The starting design is a nanobody that sits with all three of its binding loops (CDR1 to CDR3) against a patch of β-strands and neighboring residues on its target, an IrrE N-terminal-like domain-containing protein from Lactobacillaceae.

Target: MNNDAFDYLLNYAWDKKIGYELTRELTPDSPSTAYPEEKLVIINMNWPNEKELPFQLAHEITHVTNGDDTQSKLYYHTTYKGKYGVEYKANIGGIELLVPYHFAEIEPESADIDQFIDAYAIPQYLRDYVIKETRNFYKIGE

Starting design: QVQLVESGGGLVQAEGSLRLSCLVSGDNPSLIVGGWYRQAPGKQREFVARIWSYGRTEYADSVRGRFTISKDNSKKTLYLQMGSLQPEDTAVYYCRLFLGGSYWGQGTQVTVSS

Backbone model:
Amino acid sequence: MNNDAFDYLLNYAWDKKIGYELTRELTPDSPSTAYPEEKLVIINMNWPNEKELPFQLAHEITHVTNGDDTQSKLYYHTTYKGKYGVEYKANIGGIELLVPYHFAEIEPESADIDQFIDAYAIPQYLRDYVIKETRNFYKIGE
Amino acid sequence: QVQLVESGGGLVQAEGSLRLSCLVSGDNPSLIVGGWYRQAPGKQREFVARIWSYGRTEYADSVRGRFTISKDNSKKTLYLQMGSLQPEDTAVYYCRLFLGGSYWGQGTQVTVSS
Repeated sequence: MNNDAFDYLLNYAWDKKIGYELTRELTPDSPSTAYPEEKLVIINMNWPNEKELPFQLAHEITHVTNGDDTQSKLYYHTTYKGKYGVEYKANIGGIELLVPYHFAEIEPESADIDQFIDAYAIPQYLRDYVIKETRNFYKIGE
Repeated sequence: QVQLVESGGGLVQAEGSLRLSCLVSGDNPSLIVGGWYRQAPGKQREFVARIWSYGRTEYADSVRGRFTISKDNSKKTLYLQMGSLQPEDTAVYYCRLFLGGSYWGQGTQVTVSS
């Protein structure tokens, strides 16, 4: 796991008054979850692919900052591939949090989209959005 | 499947005390983050107290200093010790677990008489 990225996201959550619980008491197949009304996220630190944990945290933080509806279960889906609804918006929000962190000290000519995706185990169907957001980041930085 | 059963409610005089219990049962239950909520007649359900995995606690301002949330992981039980009870504390009290879904108890009535 990229510990510096994870710490960046925990600091982001702290600044937003979002409580977080990093637990090893869940089974490895239990998803991380968000409770927006409570401003609370629970991250399963037993998740088998530790590279994914920063993206899961970013995804759950996004559910809270979006104020997503608590009537449905809000948890991370590794197999979700839809480009609509609250889970998609949480995935793109997670990318929006990680892009500025990851590319902050990387020149545009050296930016490697596939390396970013692989580093955080971001679902491949989001690749076009990663490209779009990375281009936006560098335009703002210009 | 996880089940929550509250107990310890009842009728008590003002300035009295009660201890609520919430027994958690089911397949591999865990007391990661738990809480108590209450709902008085004609009002919305409101937050009372929360306890985190390593014992950190939060309280609503209306109960701070009078109520104490605790847990016993070995007994899989959440507790709410209520002291200096006032008539405005009269409500149905619900326990809740944050365990990848909405797990609520059935509620236990607390009635504080003057």

Numbering is sequential along each chain, not an antibody scheme, and residues belong to the binder unless marked as the target's. All structures and outcomes here come from a structural model, so they are plausible predictions that no measurement has verified.

In CDR1, Ile32 rests on target Glu21, Thr23 and Leu26, with Val33 also against that glutamate. In CDR2, Trp52 covers target Gly19, Tyr20, Glu21 and Leu40, while Ser53 hydrogen-bonds to target Glu21. In CDR3, Arg96 forms a salt bridge with target Glu38, Phe98 lies against target Tyr35, Glu38 and Leu40, and Gly100 and Gly101 make backbone hydrogen bonds to target Tyr35.

## Step 1: Position 102

Q: What does aspartate in place of Ser102 do?

A: It is predicted to be beneficial. Serine has no stable partner at this CDR3 position, whereas aspartate lies against target Tyr35, which may help seat the loop. Pro29 also gains contact with target Glu25. This variant becomes the parent sequence, on which further replacements are made.

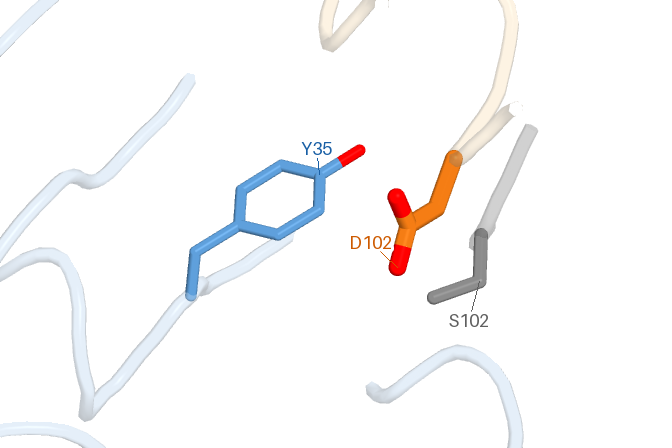
Aspartate (orange) in place of Ser102 (gray), with target Tyr35 (blue). These views use one predicted model apiece and draw its polar contacts as dashes; the text goes by what most predictions agree on, which may be fewer bonds.

## Step 2: Position 99

Q: How does aspartate in place of Leu99 fare?

A: It is favored by the calculation and carried forward. Leucine reaches from CDR3 to target Thr23 and Leu26, while aspartate only grazes target Leu26, Tyr35 and Ile42. Val33 gains target Leu40 and Gly100 recovers its bond to target Tyr35, although Pro29 and Trp52 lose target Glu25 and Tyr20, respectively. The benefit may therefore be indirect, through loop positioning.

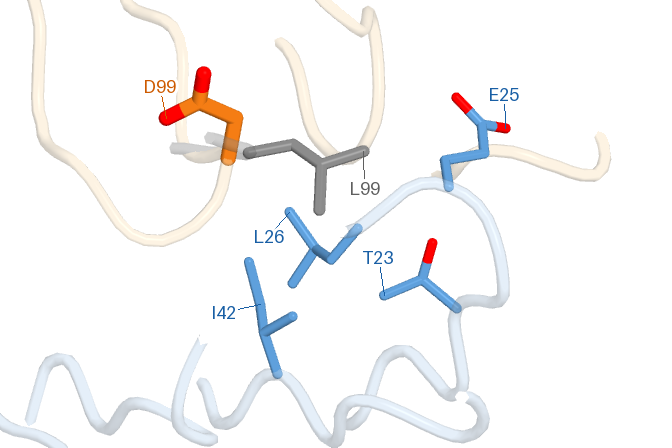
Aspartate in place of Leu99, with target Thr23, Glu25, Leu26 and Ile42.

## Step 3: Position 98

Q: What about tryptophan in place of Phe98?

A: It is inferior by the score, so phenylalanine stays. Both side chains meet target Tyr35, Glu38 and Leu40. The contacts do not explain the difference, though the larger ring may fit less comfortably.

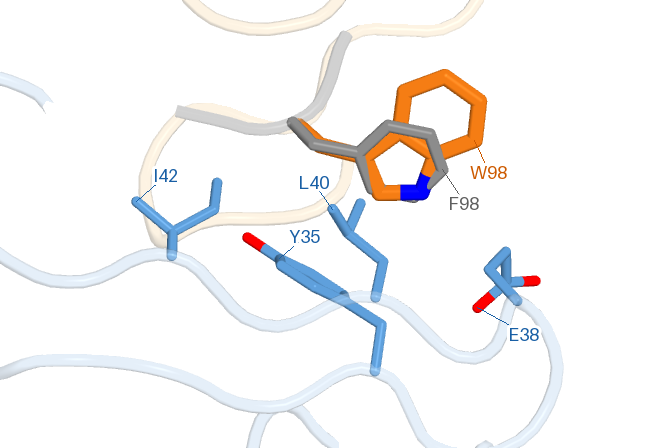
Tryptophan in place of Phe98, with target Tyr35, Glu38 and Leu40.

## Step 4: Positions 30 and 53

Q: What follows from isoleucine in place of Ser30 and leucine in place of Ser53?

A: The pair is predicted to be deleterious and is dropped. Ile30, in CDR1, firms up a faint contact with target Glu25. Leu53 touches target Glu21, Thr23 and Glu25 and keeps the backbone hydrogen bond, but loses serine's side-chain bond to target Glu21. Ile32 trades target Glu21 and Thr23 for target Ile42, and Trp52 regains target Tyr20. The missing hydroxyl is a possible cause, but is not tested alone.

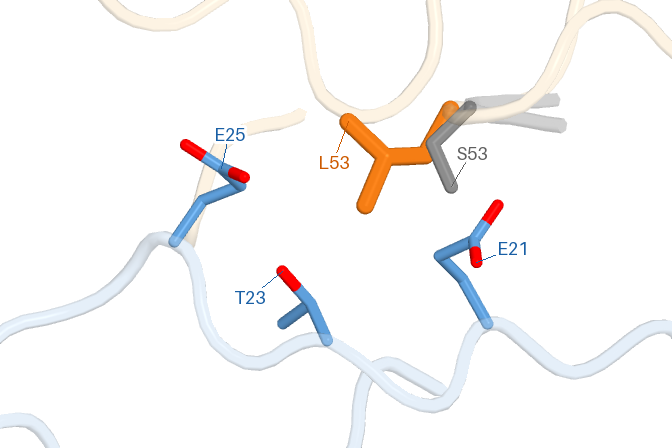
Leucine in place of Ser53, with target Glu21, Thr23 and Glu25.

## Step 5: Positions 52 and 98

Q: What happens with asparagine in place of Trp52 and glutamine in place of Phe98?

A: The calculation strongly disfavors them, and the parent sequence stands. The parent's rings cover target Glu21, Tyr35, Glu38 and Leu40, but the variant cannot be placed reliably. Smaller polar amides probably cannot supply the same broad packing.

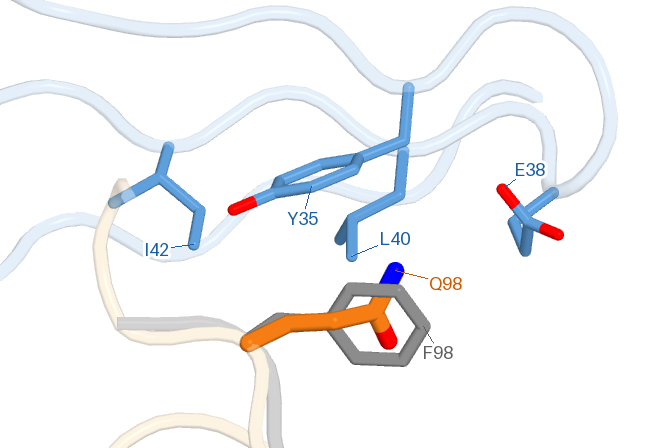
Glutamine in place of Phe98, with target Tyr35, Glu38 and Leu40.

## Step 6: Positions 32, 52 and 96

Q: How do lysine in place of Ile32, isoleucine in place of Trp52 and tyrosine in place of Arg96 fare?

A: They are far inferior by the score and are discarded. No dependable binding arrangement emerges. Packing around target Glu21, Thr23 and Leu26 and the salt bridge to target Glu38 are all at stake, so no single replacement can be blamed.

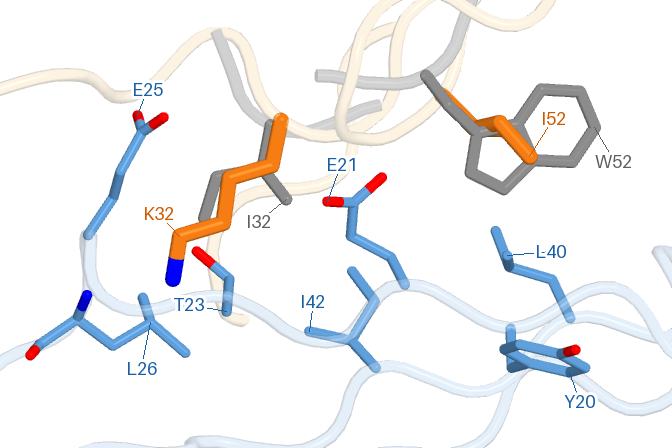
Lysine in place of Ile32 and isoleucine in place of Trp52, laid onto the parent's pose, with target Glu21, Thr23 and Leu26.

## Step 7: Position 101

Q: What does valine in place of Gly101 do?

A: It is predicted to be strongly deleterious, so glycine stays. Gly101 bonds through its backbone to target Tyr35, whereas the variant's placement is uncertain. A branched side chain may lack room here, or prevent a backbone shape that glycine allows.

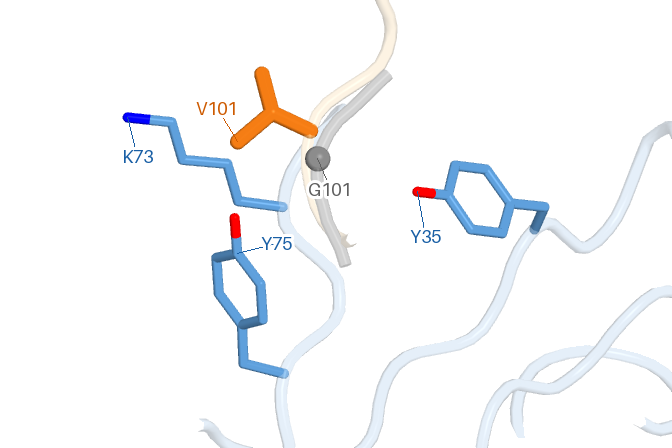
Valine in place of Gly101, with target Tyr35, Lys73 and Tyr75.

## Step 8: Positions 30 and 32

Q: What about isoleucine in place of Ser30 with leucine in place of Ile32?

A: This pair is superior by the score and enters the parent sequence. Ile30 rests on target Glu25, which serine only brushes. Leu32 keeps target Thr23, Glu25 and Leu26 and exchanges target Glu21 for target Ile42, plausibly a better hydrophobic match. Since Ile30 also appears in step 4, its accompanying replacement seems to matter.

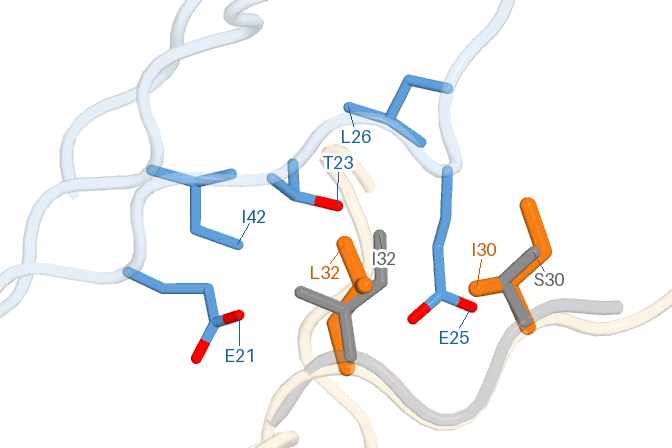
Isoleucine in place of Ser30 and leucine in place of Ile32, with target Thr23, Glu25, Leu26 and Ile42.

## Step 9: Positions 56, 99 and 100

Q: What comes of tyrosine in place of Arg56, serine in place of Asp99 and tyrosine in place of Gly100?

A: The set is heavily disfavored by the calculation and is dropped. Position 56, in CDR2, loses a faint contact with target Trp14. Ser99 gains a backbone bond to target Tyr35, but position 100 gives up its bonds to target Tyr35 and Tyr75 and leans on target Ser30 and Pro31. A rearranged CDR3 may be responsible.

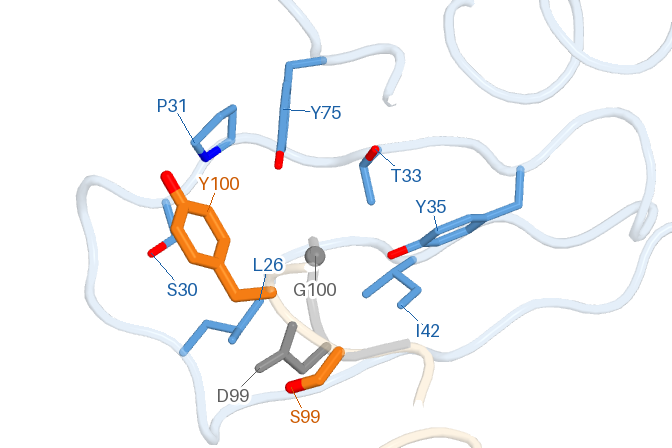
Serine in place of Asp99 and tyrosine in place of Gly100, with target Ser30, Pro31, Tyr35 and Tyr75.

## Step 10: Positions 29 and 56

Q: What do valine in place of Pro29 and serine in place of Arg56 do?

A: They are predicted to be neutral and are not kept. Neither residue at position 29 engages the target steadily. Ser56 loses only a marginal contact with target Trp14, while Ile30 gains target Leu26. Both replaced positions appear peripheral.

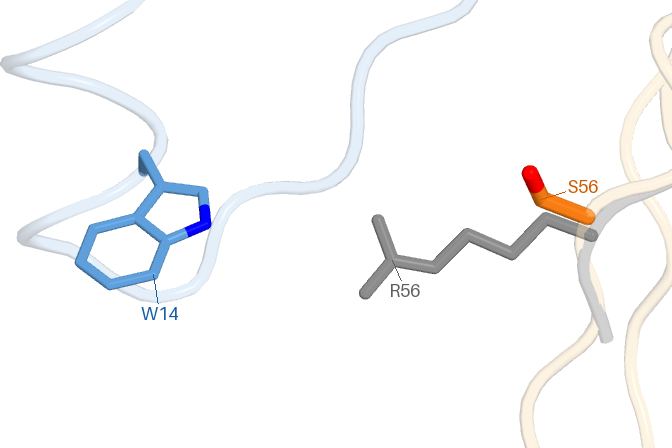
Serine in place of Arg56, with target Trp14.

## Step 11: Positions 54 and 98

Q: How do serine in place of Tyr54 and tyrosine in place of Phe98 fare?

A: The score rates them inferior, leaving the parent sequence unchanged. Position 54, in CDR2, loses a light touch on target Glu21. Tyr98 keeps phenylalanine's partners. Its hydroxyl might be awkward to bury, but the contacts do not settle the cause.

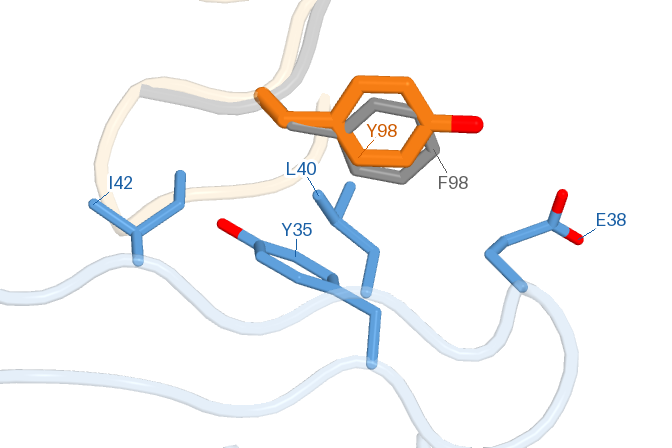
Tyrosine in place of Phe98, with target Tyr35, Glu38 and Leu40.

## Step 12: Positions 32 and 99

Q: What happens with threonine in place of Leu32 and tyrosine in place of Asp99?

A: The pair is predicted to be highly deleterious and is set aside. The model finds no convincing placement. Threonine may be too small and polar to cover target Leu26 and Ile42 as leucine does, or tyrosine may crowd that same patch.

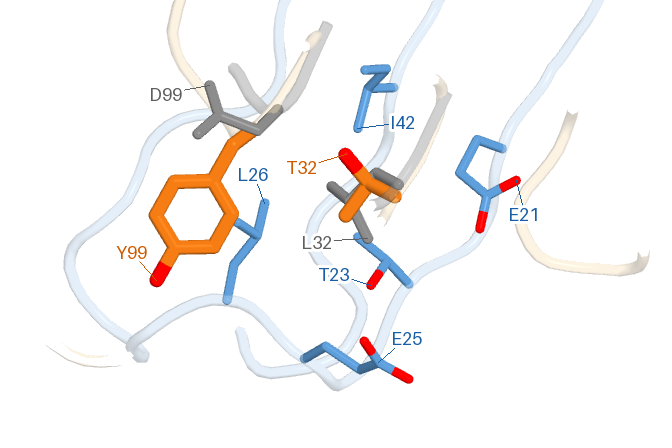
Threonine in place of Leu32 and tyrosine in place of Asp99, with target Thr23, Leu26 and Ile42.

## Step 13: Position 34

Q: What does leucine in place of Gly34 do?

A: It is far inferior by the score and is not adopted here. Gly34, at the end of CDR1, has no lasting target contact, yet the variant cannot be positioned with confidence. The contacts leave this unexplained.

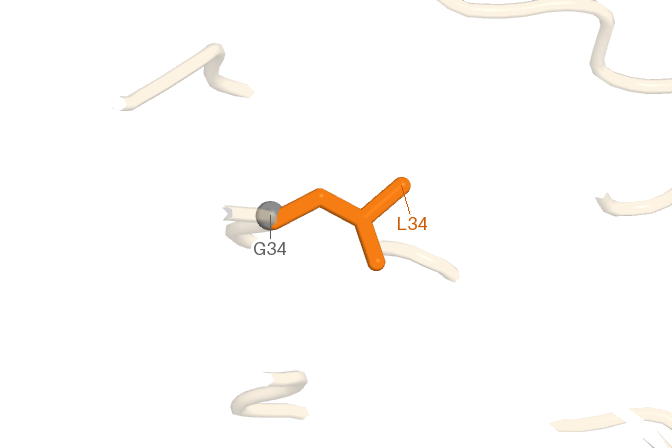
Leucine in place of Gly34, laid onto the parent's pose, with no target residue close enough to draw.

## Step 14: Position 100

Q: What about leucine in place of Gly100?

A: The calculation strongly disfavors it, so glycine remains. Leucine touches target Leu26 and makes backbone bonds to target Lys73 and Tyr75, but loses the one to target Tyr35. Tyrosine loses it too in step 9, suggesting that this bond matters more than added packing.

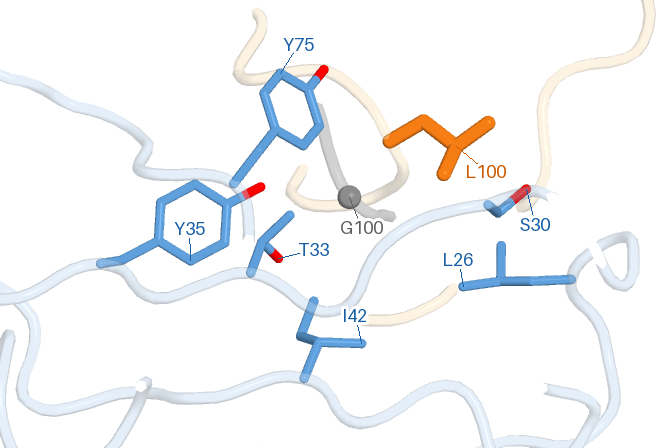
Leucine in place of Gly100, with target Leu26, Tyr35 and Tyr75.

## Step 15: Position 99

Q: How does glycine in place of Asp99 fare?

A: It is predicted to be strongly deleterious and is dropped. Aspartate's light contacts vanish, as does the bond from Gly100 to target Tyr35. A third consecutive glycine may leave the loop too flexible.

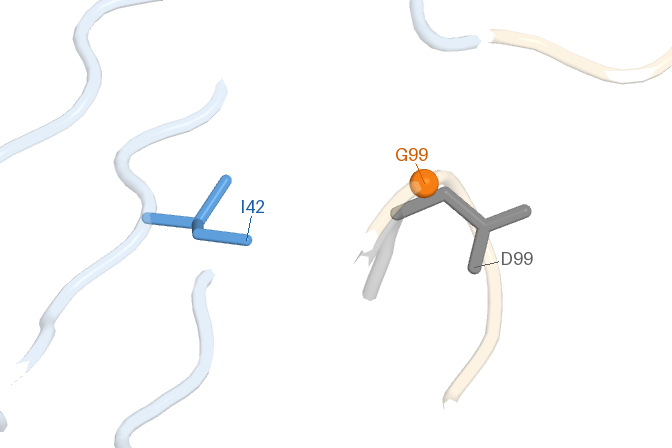
Glycine in place of Asp99, with target Ile42.

## Step 16: Positions 34, 54 and 58

Q: What comes of leucine in place of Gly34, serine in place of Tyr54 and arginine in place of Glu58?

A: Together they are favored by the calculation and join the parent sequence. Leu34 and Ser54 have no stable target partners, and Arg58, in CDR2, newly grazes target Lys17. The gain may be indirect: Arg50 and Trp52 now hydrogen-bond to the backbones of target Glu38 and Tyr20, respectively. No one replacement earns the credit, and the contrast with step 13 suggests that Leu34 depends on context.

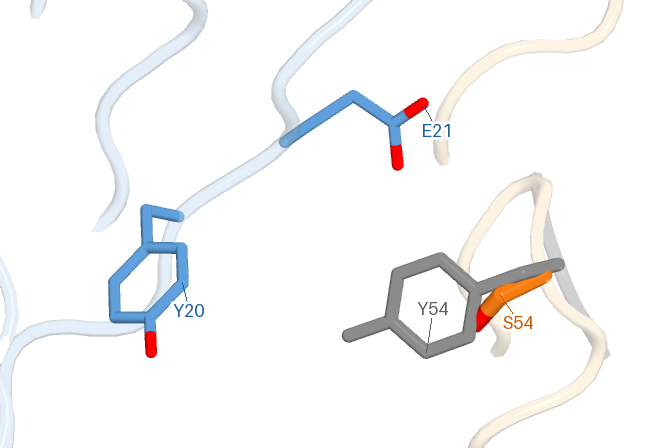
Serine in place of Tyr54, with target Tyr20 and Glu21.

## Step 17: Position 96

Q: What does isoleucine in place of Arg96 do?

A: It is inferior by the score, so arginine stays. Isoleucine loses both the packing and the salt bridge with target Glu38. Framework Tyr37 also loses its contacts with that glutamate, and Arg50 its salt bridge, suggesting that Arg96 supports a polar network.

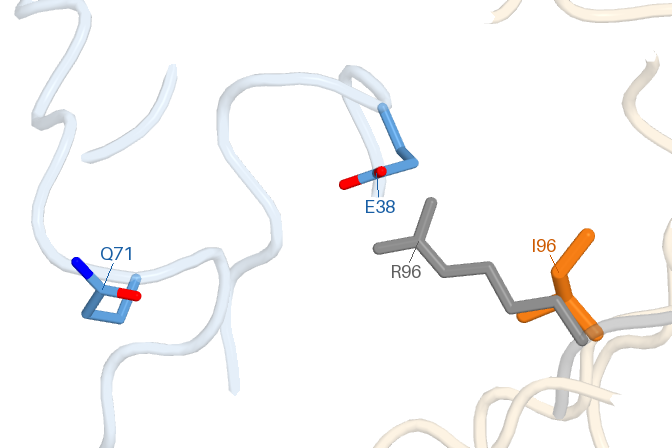
Isoleucine in place of Arg96, with target Glu38 and Gln71.

## What the predictions favor

The best design comes from step 16 and is far superior to the start by the score, with a confidently predicted interface. It carries Ile30, Leu32, Leu34, Ser54, Arg58, Asp99 and Asp102.

Final design: QVQLVESGGGLVQAEGSLRLSCLVSGDNPILLVLGWYRQAPGKQREFVARIWSSGRTRYADSVRGRFTISKDNSKKTLYLQMGSLQPEDTAVYYCRLFDGGDYWGQGTQVTVSS

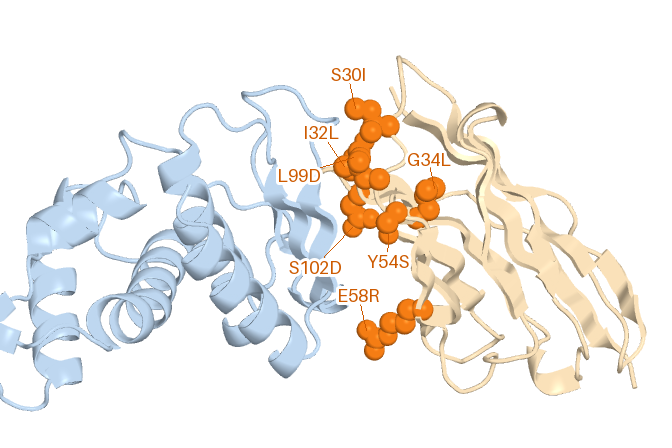
The final complex, with the target pale blue, the binder pale orange and side chains that differ from the start as orange spheres.

The predictions favor aliphatic side chains in CDR1: Ile30 on target Glu25, Leu32 on target Leu26 and Ile42, and Val33 on target Leu40. They favor aromatic packing from Trp52 and Phe98, and polar partners for two target glutamates: Ser53 for target Glu21, and Tyr37, Arg50 and Arg96 for target Glu38. Around target Tyr35, they prefer glycines at 100 and 101 for backbone bonding, flanked by aspartates at 99 and 102.

They argue against bulk at 100 or 101, glycine at 99, a larger ring at 98, polar amides replacing both aromatics, and loss of the arginine at 96. Leu34 is favored only in company with Ser54 and Arg58, so those three are best carried together.